# Reading a nanobody's interface with a POTRA domain-containing protein

The starting design is a nanobody (VHH) that the prediction cannot place reliably on its target, a POTRA domain-containing protein from Peribacillus. Every structure and binding outcome here is computed, with none measured.

Target sequence: MNINLEVTLLVNETQVLQKGVFPVNNSRFKENPNKEVALVTSEWIKQLRKKSGFFYEAQIVKVSYDNNEITDIIMESMFFRS

Starting nanobody: QVQLQESGGGLVQAGGSLRLSCAKSGRTSSINVMGWFRQAPGKEREFVAAINLIGGRTNYADSVKGRFTILRDKGMNTAYLQMNSLEPEDTAVYYCAADWVRGSDDDDWDFWGQGTQVTVSS

Predicted complex (target, then binder):
Amino acid sequence: MNINLEVTLLVNETQVLQKGVFPVNNSRFKENPNKEVALVTSEWIKQLRKKSGFFYEAQIVKVSYDNNEITDIIMESMFFRS
Amino acid sequence: QVQLQESGGGLVQAGGSLRLSCAKSGRTSSINVMGWFRQAPGKEREFVAAINLIGGRTNYADSVKGRFTILRDKGMNTAYLQMNSLEPEDTAVYYCAADWVRGSDDDDWDFWGQGTQVTVSS
């Protein structure tokens, strides 16, 4: 299944909204949706940084998927135990 | 363009304490997570502790819980590792690590320091 991600970034005192549609692994999403969304979001933000030096200094302000704000959840979930 | 500099390592007696520091410099405004790993002779590098610079949330390896504390300064440029009740098994090179968006207990982090030696004698 796919999710609609929206990330608000702070770059040089300006907020910039980035939007994308991303596939999630159905089994992982069913088992732990917060972990799966956090992994997809983390990879996307790393790709944004790689594509543009503009995003190199960006700070995450807000994250939502399918109109669910998950900023605190994502920031917490970015500490993954293997 | 991002540099991490560790300090505070050295020789200490078992039961003693040390505080490690890691200062980040360069283009660091996007760094959101800092942490510590360690590598003992003949062993794989292992996770010690991490802190999210935004919310201050911490994570620790089981082997150091209750003995080590990771802290950050208000400027978010420096992370500290307060190590108490040190044991000979804590002897290792300690590496500072940093990441733009996430941290984990694996070693897939974006930036690494050069390491500082901690030696705990019995």
């Amino acid at each position: 299944m796919n999710i609609n991600l929206e990330v608000t970034l702070l770059v040089n005192e300006t907020q910039v909204l980035q939007k994308g549609v991303f596939p999630v692994n159905n089994s992982r999403f069913k088992e732990n949706p917060n972990k799966e969304v956090a992994l997809v979001t983390s990879e996307w933000i790393k790709q944004l940084r790689k594509k543009s030096g503009f995003f190199y200094e960006a700070q995450i302000v807000k994250v939502s998927y399918d109109n669910n704000e998950i900023t605190d959840i994502i920031m917490e979930s970015m500490f993954f135990r293997s | 363009q991002v540099q991490l500099q560790e300090s505070g390592g050295g020789l200490v007696q078992a039961g003693g304490s040390l505080r490690l520091s890691c200062a980040k410099s360069g283009r660091t405004s996007s760094i959101n997570v800092m942490g510590w790993f360690r590598q003992a002779p003949g062993k794989e590098r292992e996770f010690v502790a991490a802190i999210n610079l935004i919310g201050g949330r911490t994570n620790y390896a089981d082997s150091v819980k209750g003995r080590f504390t990771i802290l950050r300064d208000k400027g978010m440029n420096t992370a500290y590792l307060q190590m108490n009740s040190l044991e000979p098994e804590d002897t290792a090179v300690y590496y500072c690590a940093a990441d733009w968006v996430r941290g984990s207990d694996d070693d897939d982090w974006d930036f690494w320091g050069q390491g500082t030696q901690v030696t705990v004698s019995s």

Residues are numbered sequentially along each chain, without an antibody numbering scheme. All replacements are in the nanobody, and each candidate is built on, and compared with, the best design so far.

## D to F at position 105

This CDR3 replacement trades an acid with no reliable contacts for an aromatic ring. Is predicted binding stronger or weaker?

Weaker. The nanobody still has no settled pose, so contacts cannot explain why. The starting design stays.

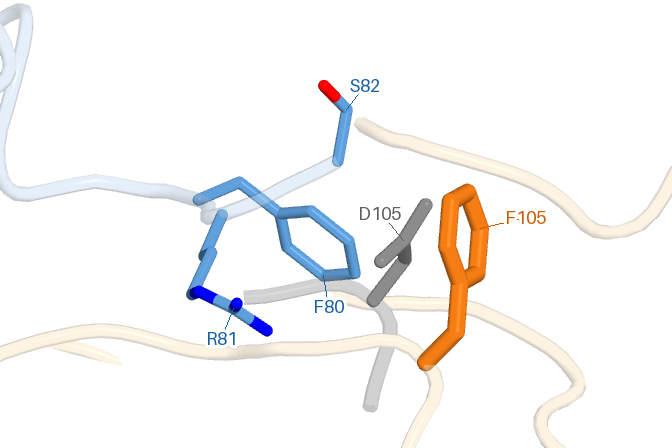
D to F at position 105 near target F80, R81 and S82, with the old side chain gray, the new one orange and target residues blue. Dashes in these pictures mark polar contacts in a single prediction; a bond that most other predictions lack is treated as absent in the text.

## N to G at position 52, W to F at 100, R to K at 102, D to T at 105

One replacement lies in CDR2 and the rest in CDR3, all at residues without known partners. Is this candidate expected to bind better or worse?

Worse, so it is dropped. Its placement remains uncertain, and no single replacement can be blamed.

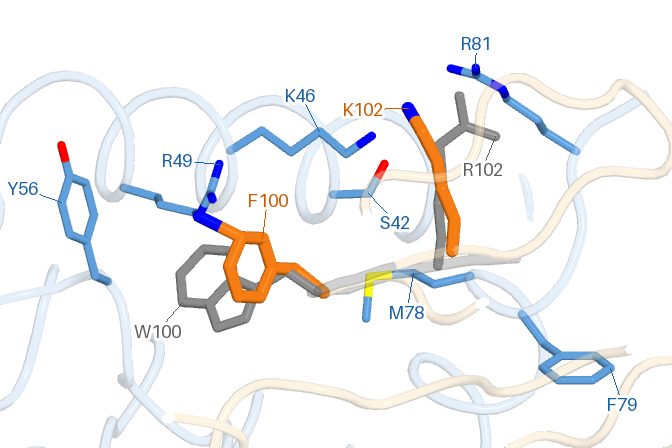
R to K at position 102 and W to F at 100, with target S42, K46, R49 and F79.

## W to E at position 100

An acid takes the place of a bulky CDR3 ring whose contacts are unknown. Would that hurt the modelled grip?

Yes, it would weaken it. No trustworthy pose emerges to suggest a reason, and W100 stays.

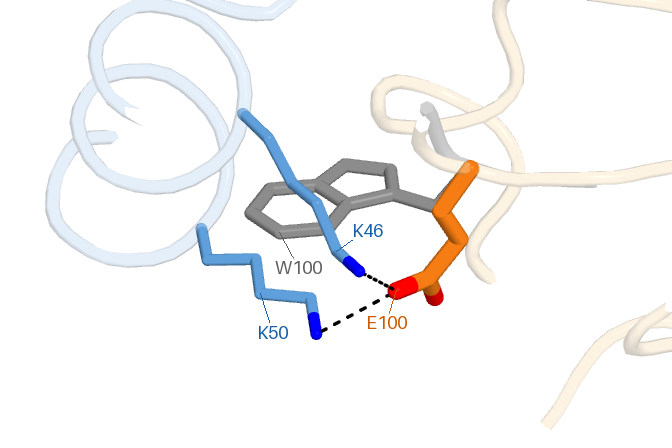
W to E at position 100 with target K46 and K50, the old binder laid onto the new pose.

## N to R at position 52

A short CDR2 amide, with no established partner, becomes long and positively charged. Which word fits predicted binding, stronger or weaker?

Weaker. With the interface still unresolved, the cause is unclear, and N52 is kept.

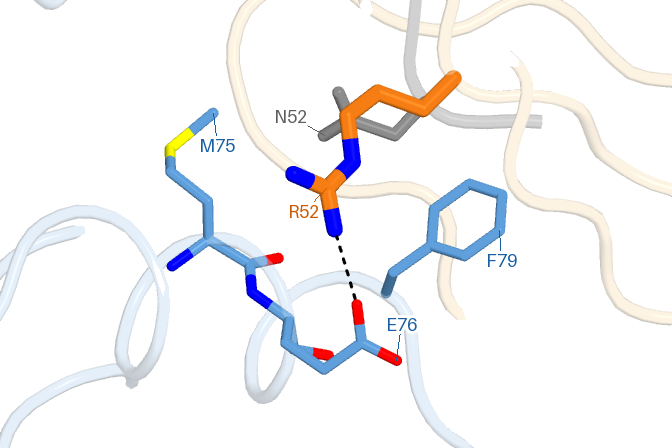
N to R at position 52, with target M75, E76 and F79.

## A to G at position 50

This removes a CDR2 methyl group that has no dependable contacts. Should the candidate bind better or worse?

Worse, by the prediction, and again without a pose to interpret. It is set aside.

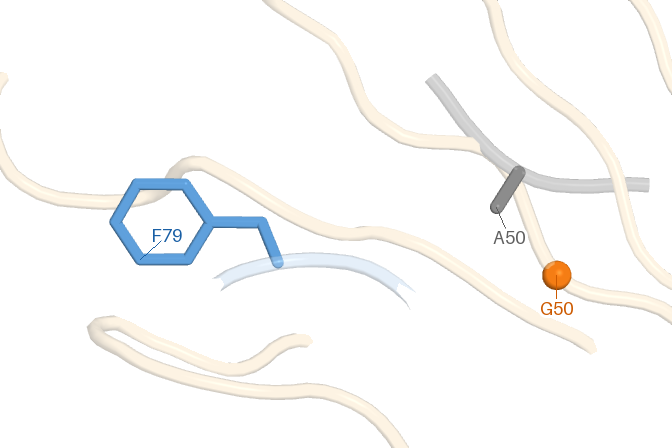
A to G at position 50, with target F79.

## A to L at position 50

The same unplaced alanine now grows into a larger hydrophobic side chain. Does the computed grip suffer?

Yes, and the pose remains uncertain. Neither shrinking nor enlarging A50 helps in this background, so the starting design stands.

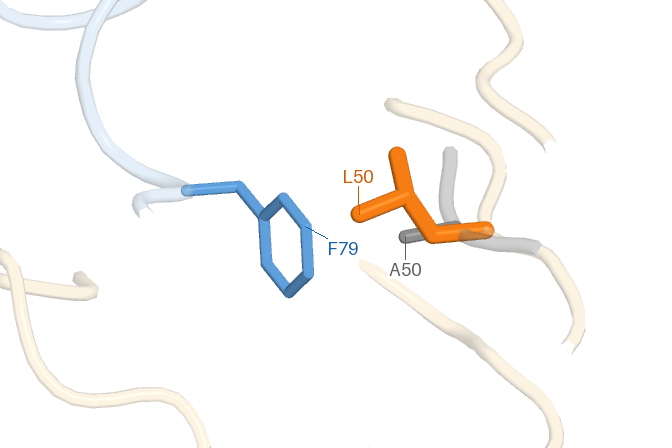
A to L at position 50, with target F79.

## S to H at position 30, I to R at 54, D to Y at 105, D to E at 110

These replacements span all three CDRs, at residues with no reliable contacts. Does predicted binding come out stronger or weaker?

Stronger, and the nanobody now adopts a defined pose. In CDR1, H30 rests against target E57. In CDR2, R54 forms salt bridges with target D72 and E76 and lies against M75 and E76. In CDR3, Y105 meets target F80, while E110 pairs with target R49.

Complementary charges at separate spots plausibly fix the orientation, though no replacement can take individual credit. All four carry forward.

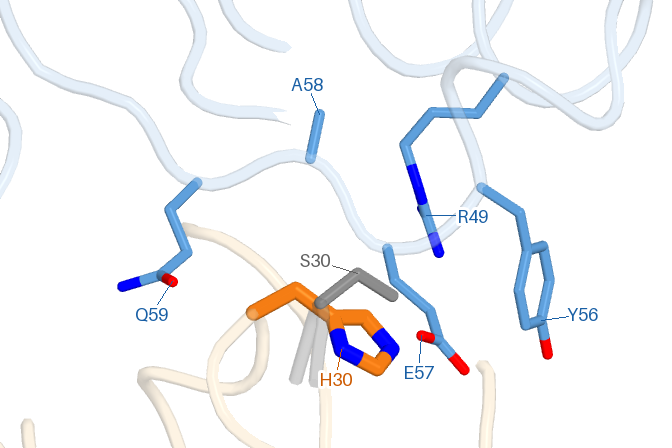
S to H at position 30, with target R49, Y56, E57, A58 and Q59.

## N to L at position 52, G to S at 55, V to L at 101, R to G at 102

In CDR2, N52 hydrogen-bonds to the backbone of target M75 and S77 and contacts E76, which G55 grazes. In CDR3, V101 brushes target S42, I60 and I74, while R102 lies against target S42, F79 and R81 and bonds to the F79 backbone. Is modelled binding better or worse after these replacements?

Worse, and the pose shifts. L52 contacts target E76 and F79, S55 hydrogen-bonds to E76, L101 reaches M78, and G102 only skims M78 and F79. Nanobody R57 gains a salt bridge to target E76, but N32 loses its bond to the target's M75 backbone. The lost backbone bonds may outweigh the gains, although the replacements cannot be separated. None is kept.

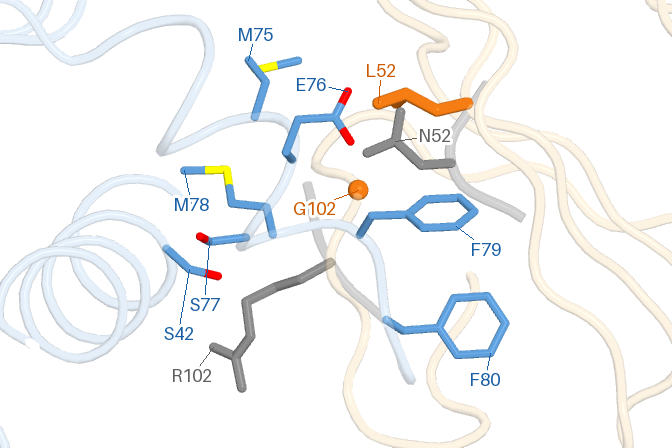
R to G at position 102 and N to L at 52, with target S42 and M75 through F80.

## S to Q at position 29, N to F at 32, A to G at 50, D to A at 106

In CDR1, S29 hydrogen-bonds to target Q59, and N32 contacts target M75 and bonds to its backbone. A50 sits against target M78 and F80, while D106 in CDR3 has no consistent partner. Would these replacements harm the predicted grip?

No, it should hold about steady. F32 still leans on target M75, while Q29, G50 and A106 only graze target Q59, M78 and R81, respectively. Nanobody R102 shifts its packing from target F79 to M78. Gains and losses may cancel, and the best design so far is unchanged.

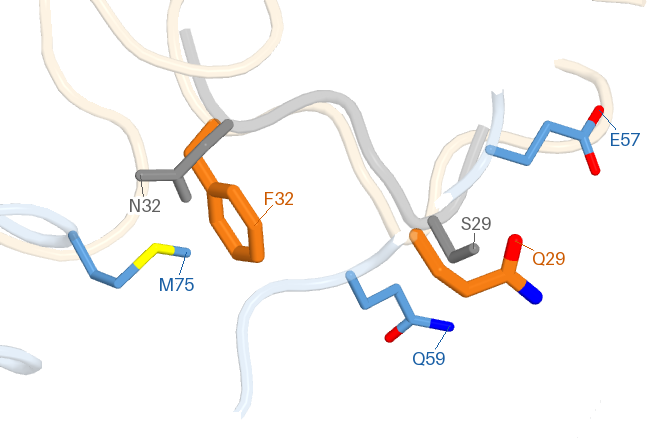
N to F at position 32 and S to Q at 29, with target E57, Q59 and M75.

## S to D at position 104

S104 in CDR3 rests against the target's positively charged R81. With an acid here, is computed binding stronger or weaker?

Weaker, and the pose becomes unreliable. A nearby opposite charge evidently does not guarantee a benefit. The spot may suit a small neutral residue, and S104 stays.

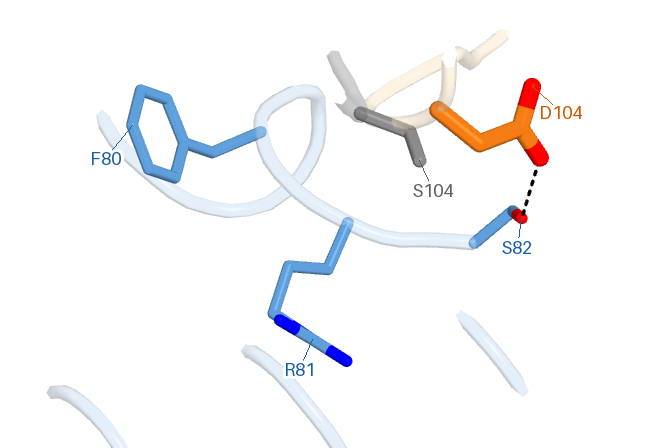
S to D at position 104, with target F80, R81 and S82.

## R to L at position 102

R102 contacts target S42, F79 and R81 and bonds to the F79 backbone, with its charge close to that of R81. Is leucine predicted to bind better or worse?

Far better. L102 nestles against target A38, L39, S42 and F79, and its backbone hydrogen-bonds to R81. Nanobody V33 gains contact with target M78, and the backbone of nanobody D108 bonds to target R81.

Leucine probably both relieves charge repulsion and fills a hydrophobic patch, a combination that neither lysine nor glycine offers. This becomes the best design so far.

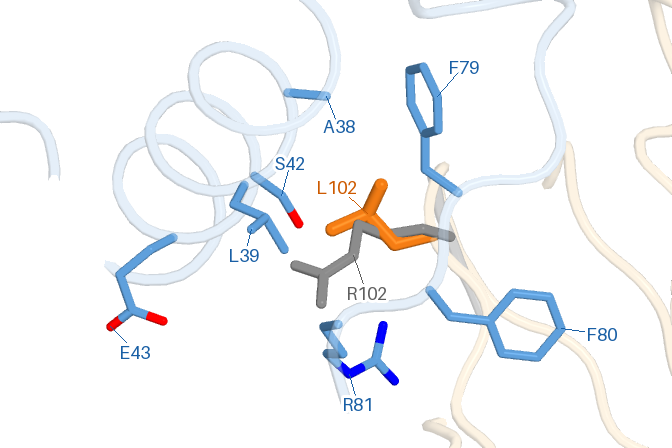
R to L at position 102, with target A38, L39, S42, F79 and R81.

## W to L at position 100

W100 lies against target I45 and I60 and hydrogen-bonds to the backbone of A58. Would a smaller side chain hurt the modelled grip?

No, it would improve it. L100 contacts target I45 and R49, and neighboring D99 gains a salt bridge to target K46, although L102 loses its contact with target S42. Leucine may let CDR3 settle more comfortably against this helix while staying hydrophobic, unlike the earlier glutamate. L100 is kept.

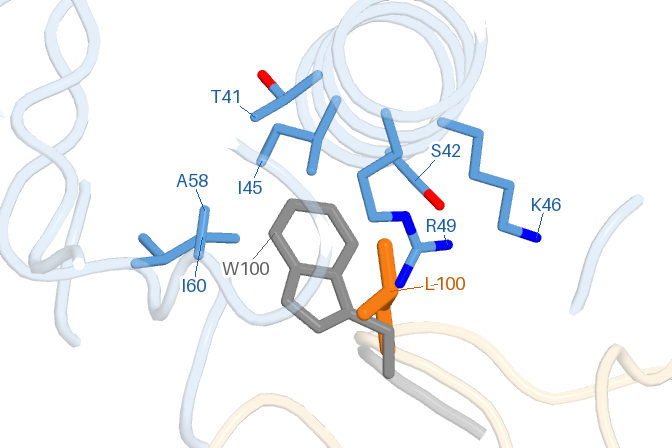
W to L at position 100, with target I45, K46, R49, A58 and I60.

## S to V at position 29

By now, S29 only brushes target E57 and Q59. Does valine make predicted binding stronger or weaker?

Stronger. V29 settles against target R49 and Y56, and CDR1 rearranges. Nanobody R27 gives up its salt bridge with target E57 to lie on Y56, T28 takes over contact with E57, and H30 leaves E57 and bonds through its backbone to target R49. A compact nonpolar group likely suits the ring of Y56 and the hydrocarbon stem of R49. V29 carries forward.

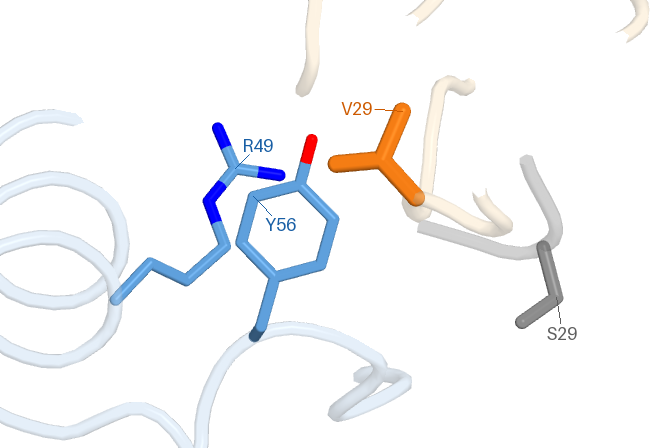
S to V at position 29 with target R49 and Y56, the old binder laid onto the new pose.

## N to R at position 52, in a posed design

N52 contacts target E76 and hydrogen-bonds to the backbone of M75 and S77. Is arginine expected to bind better or worse here?

Worse. R52 keeps those bonds and touches target M75, E76 and S77, but forms no salt bridge, and nanobody V33 loses contact with target M78. The contacts explain little, though extra bulk may disturb the nearby fit. N52 stays.

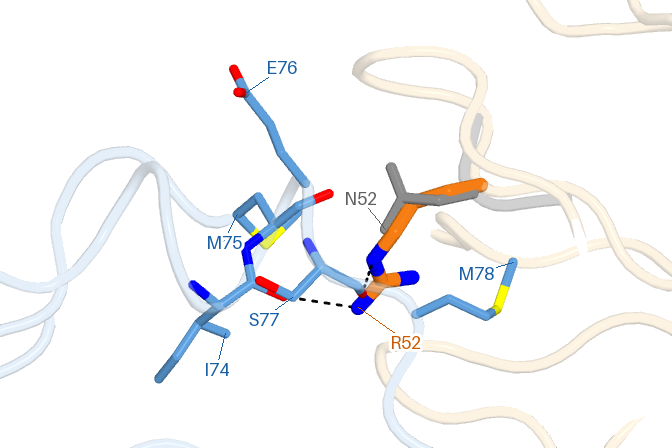
N to R at position 52, with target I74 through M78.

## S to Y at position 104

S104 now touches target R81 and hydrogen-bonds to S82. Would tyrosine damage the computed grip?

Yes, severely. Y104 lies against target K35, L39 and F79 instead. Despite some new contacts elsewhere, CDR1 loses those of T28 with target E57 and of V29 and H30 with target R49. The large ring seems to unseat the nanobody, again suggesting that this position suits something small and neutral. The candidate is dropped.

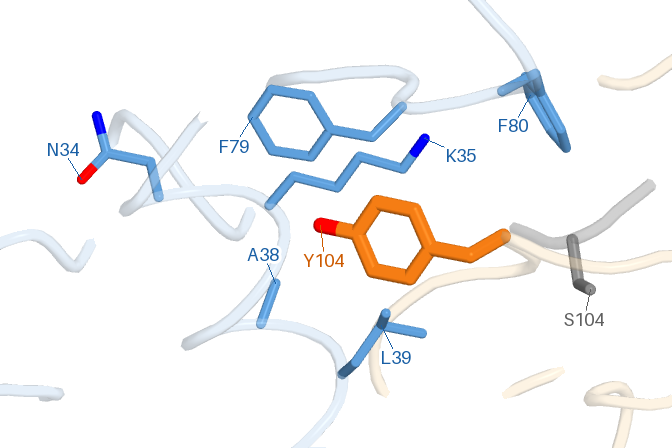
S to Y at position 104 with target K35, L39 and F79, the old binder laid onto the new pose.

## V to A at position 29

V29 sits against target R49 and Y56. Trimmed to alanine, does it give stronger or weaker predicted binding?

Neither; about equal. A29 keeps both partners, the backbones of nanobody Q1 and V2 bond to target Y56, and R27 replaces T28 against target E57. A small nonpolar side chain appears sufficient, but with no clear gain V29 stays.

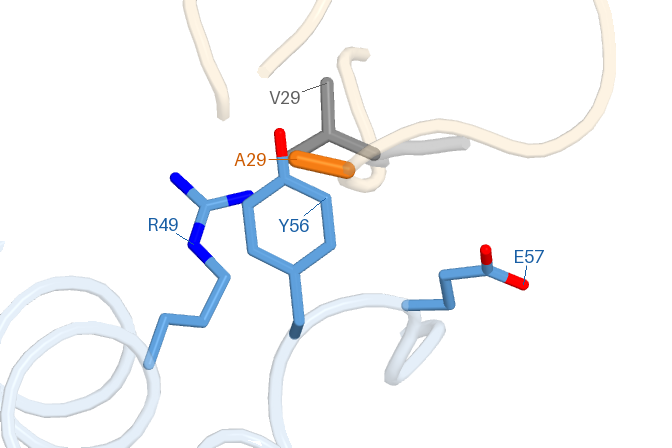
V to A at position 29, with target R49, Y56 and E57.

## What this target wants from a binder

The best design overall is the candidate that introduced V29, which also carries H30, R54, L100, L102, Y105 and E110. It has a confidently modelled interface and is predicted to bind far better than the start.

Final nanobody: QVQLQESGGGLVQAGGSLRLSCAKSGRTVHINVMGWFRQAPGKEREFVAAINLRGGRTNYADSVKGRFTILRDKGMNTAYLQMNSLEPEDTAVYYCAADLVLGSYDDDWEFWGQGTQVTVSS

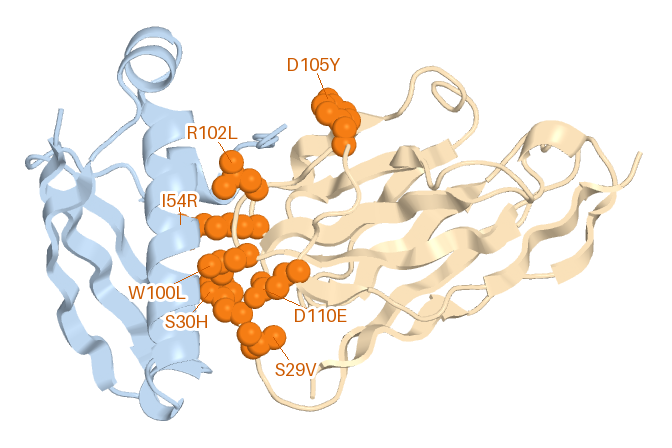
The final complex, with the target pale blue, the binder pale orange and side chains that differ from the start as orange spheres.

The predictions favor moderately sized hydrophobic side chains in CDR3: L102 against target A38, L39 and F79, and L100 against target I45, K46 and I60. In CDR1, they favor valine or alanine at position 29, beside target R49 and Y56.

The target's C-terminal tail offers both hydrogen bonds and nonpolar surface. Nanobody N52 bonds to the backbone of target M75 and S77, G103 to that of F79 and R81, and the small, neutral S104 bonds to target S82. Nanobody F47, A50, N59 and Y105 gather around target F80.

Opposite charges complete the modelled interface, though their separate contributions are untested. Nanobody R54 pairs with target D72 and E76, D99 with K46 and R81, D108 with R81, and E110 with R49.

The predictions argue against a positive charge at position 102, tryptophan's bulk at 100, arginine at 52, and either an acid or a large ring at 104.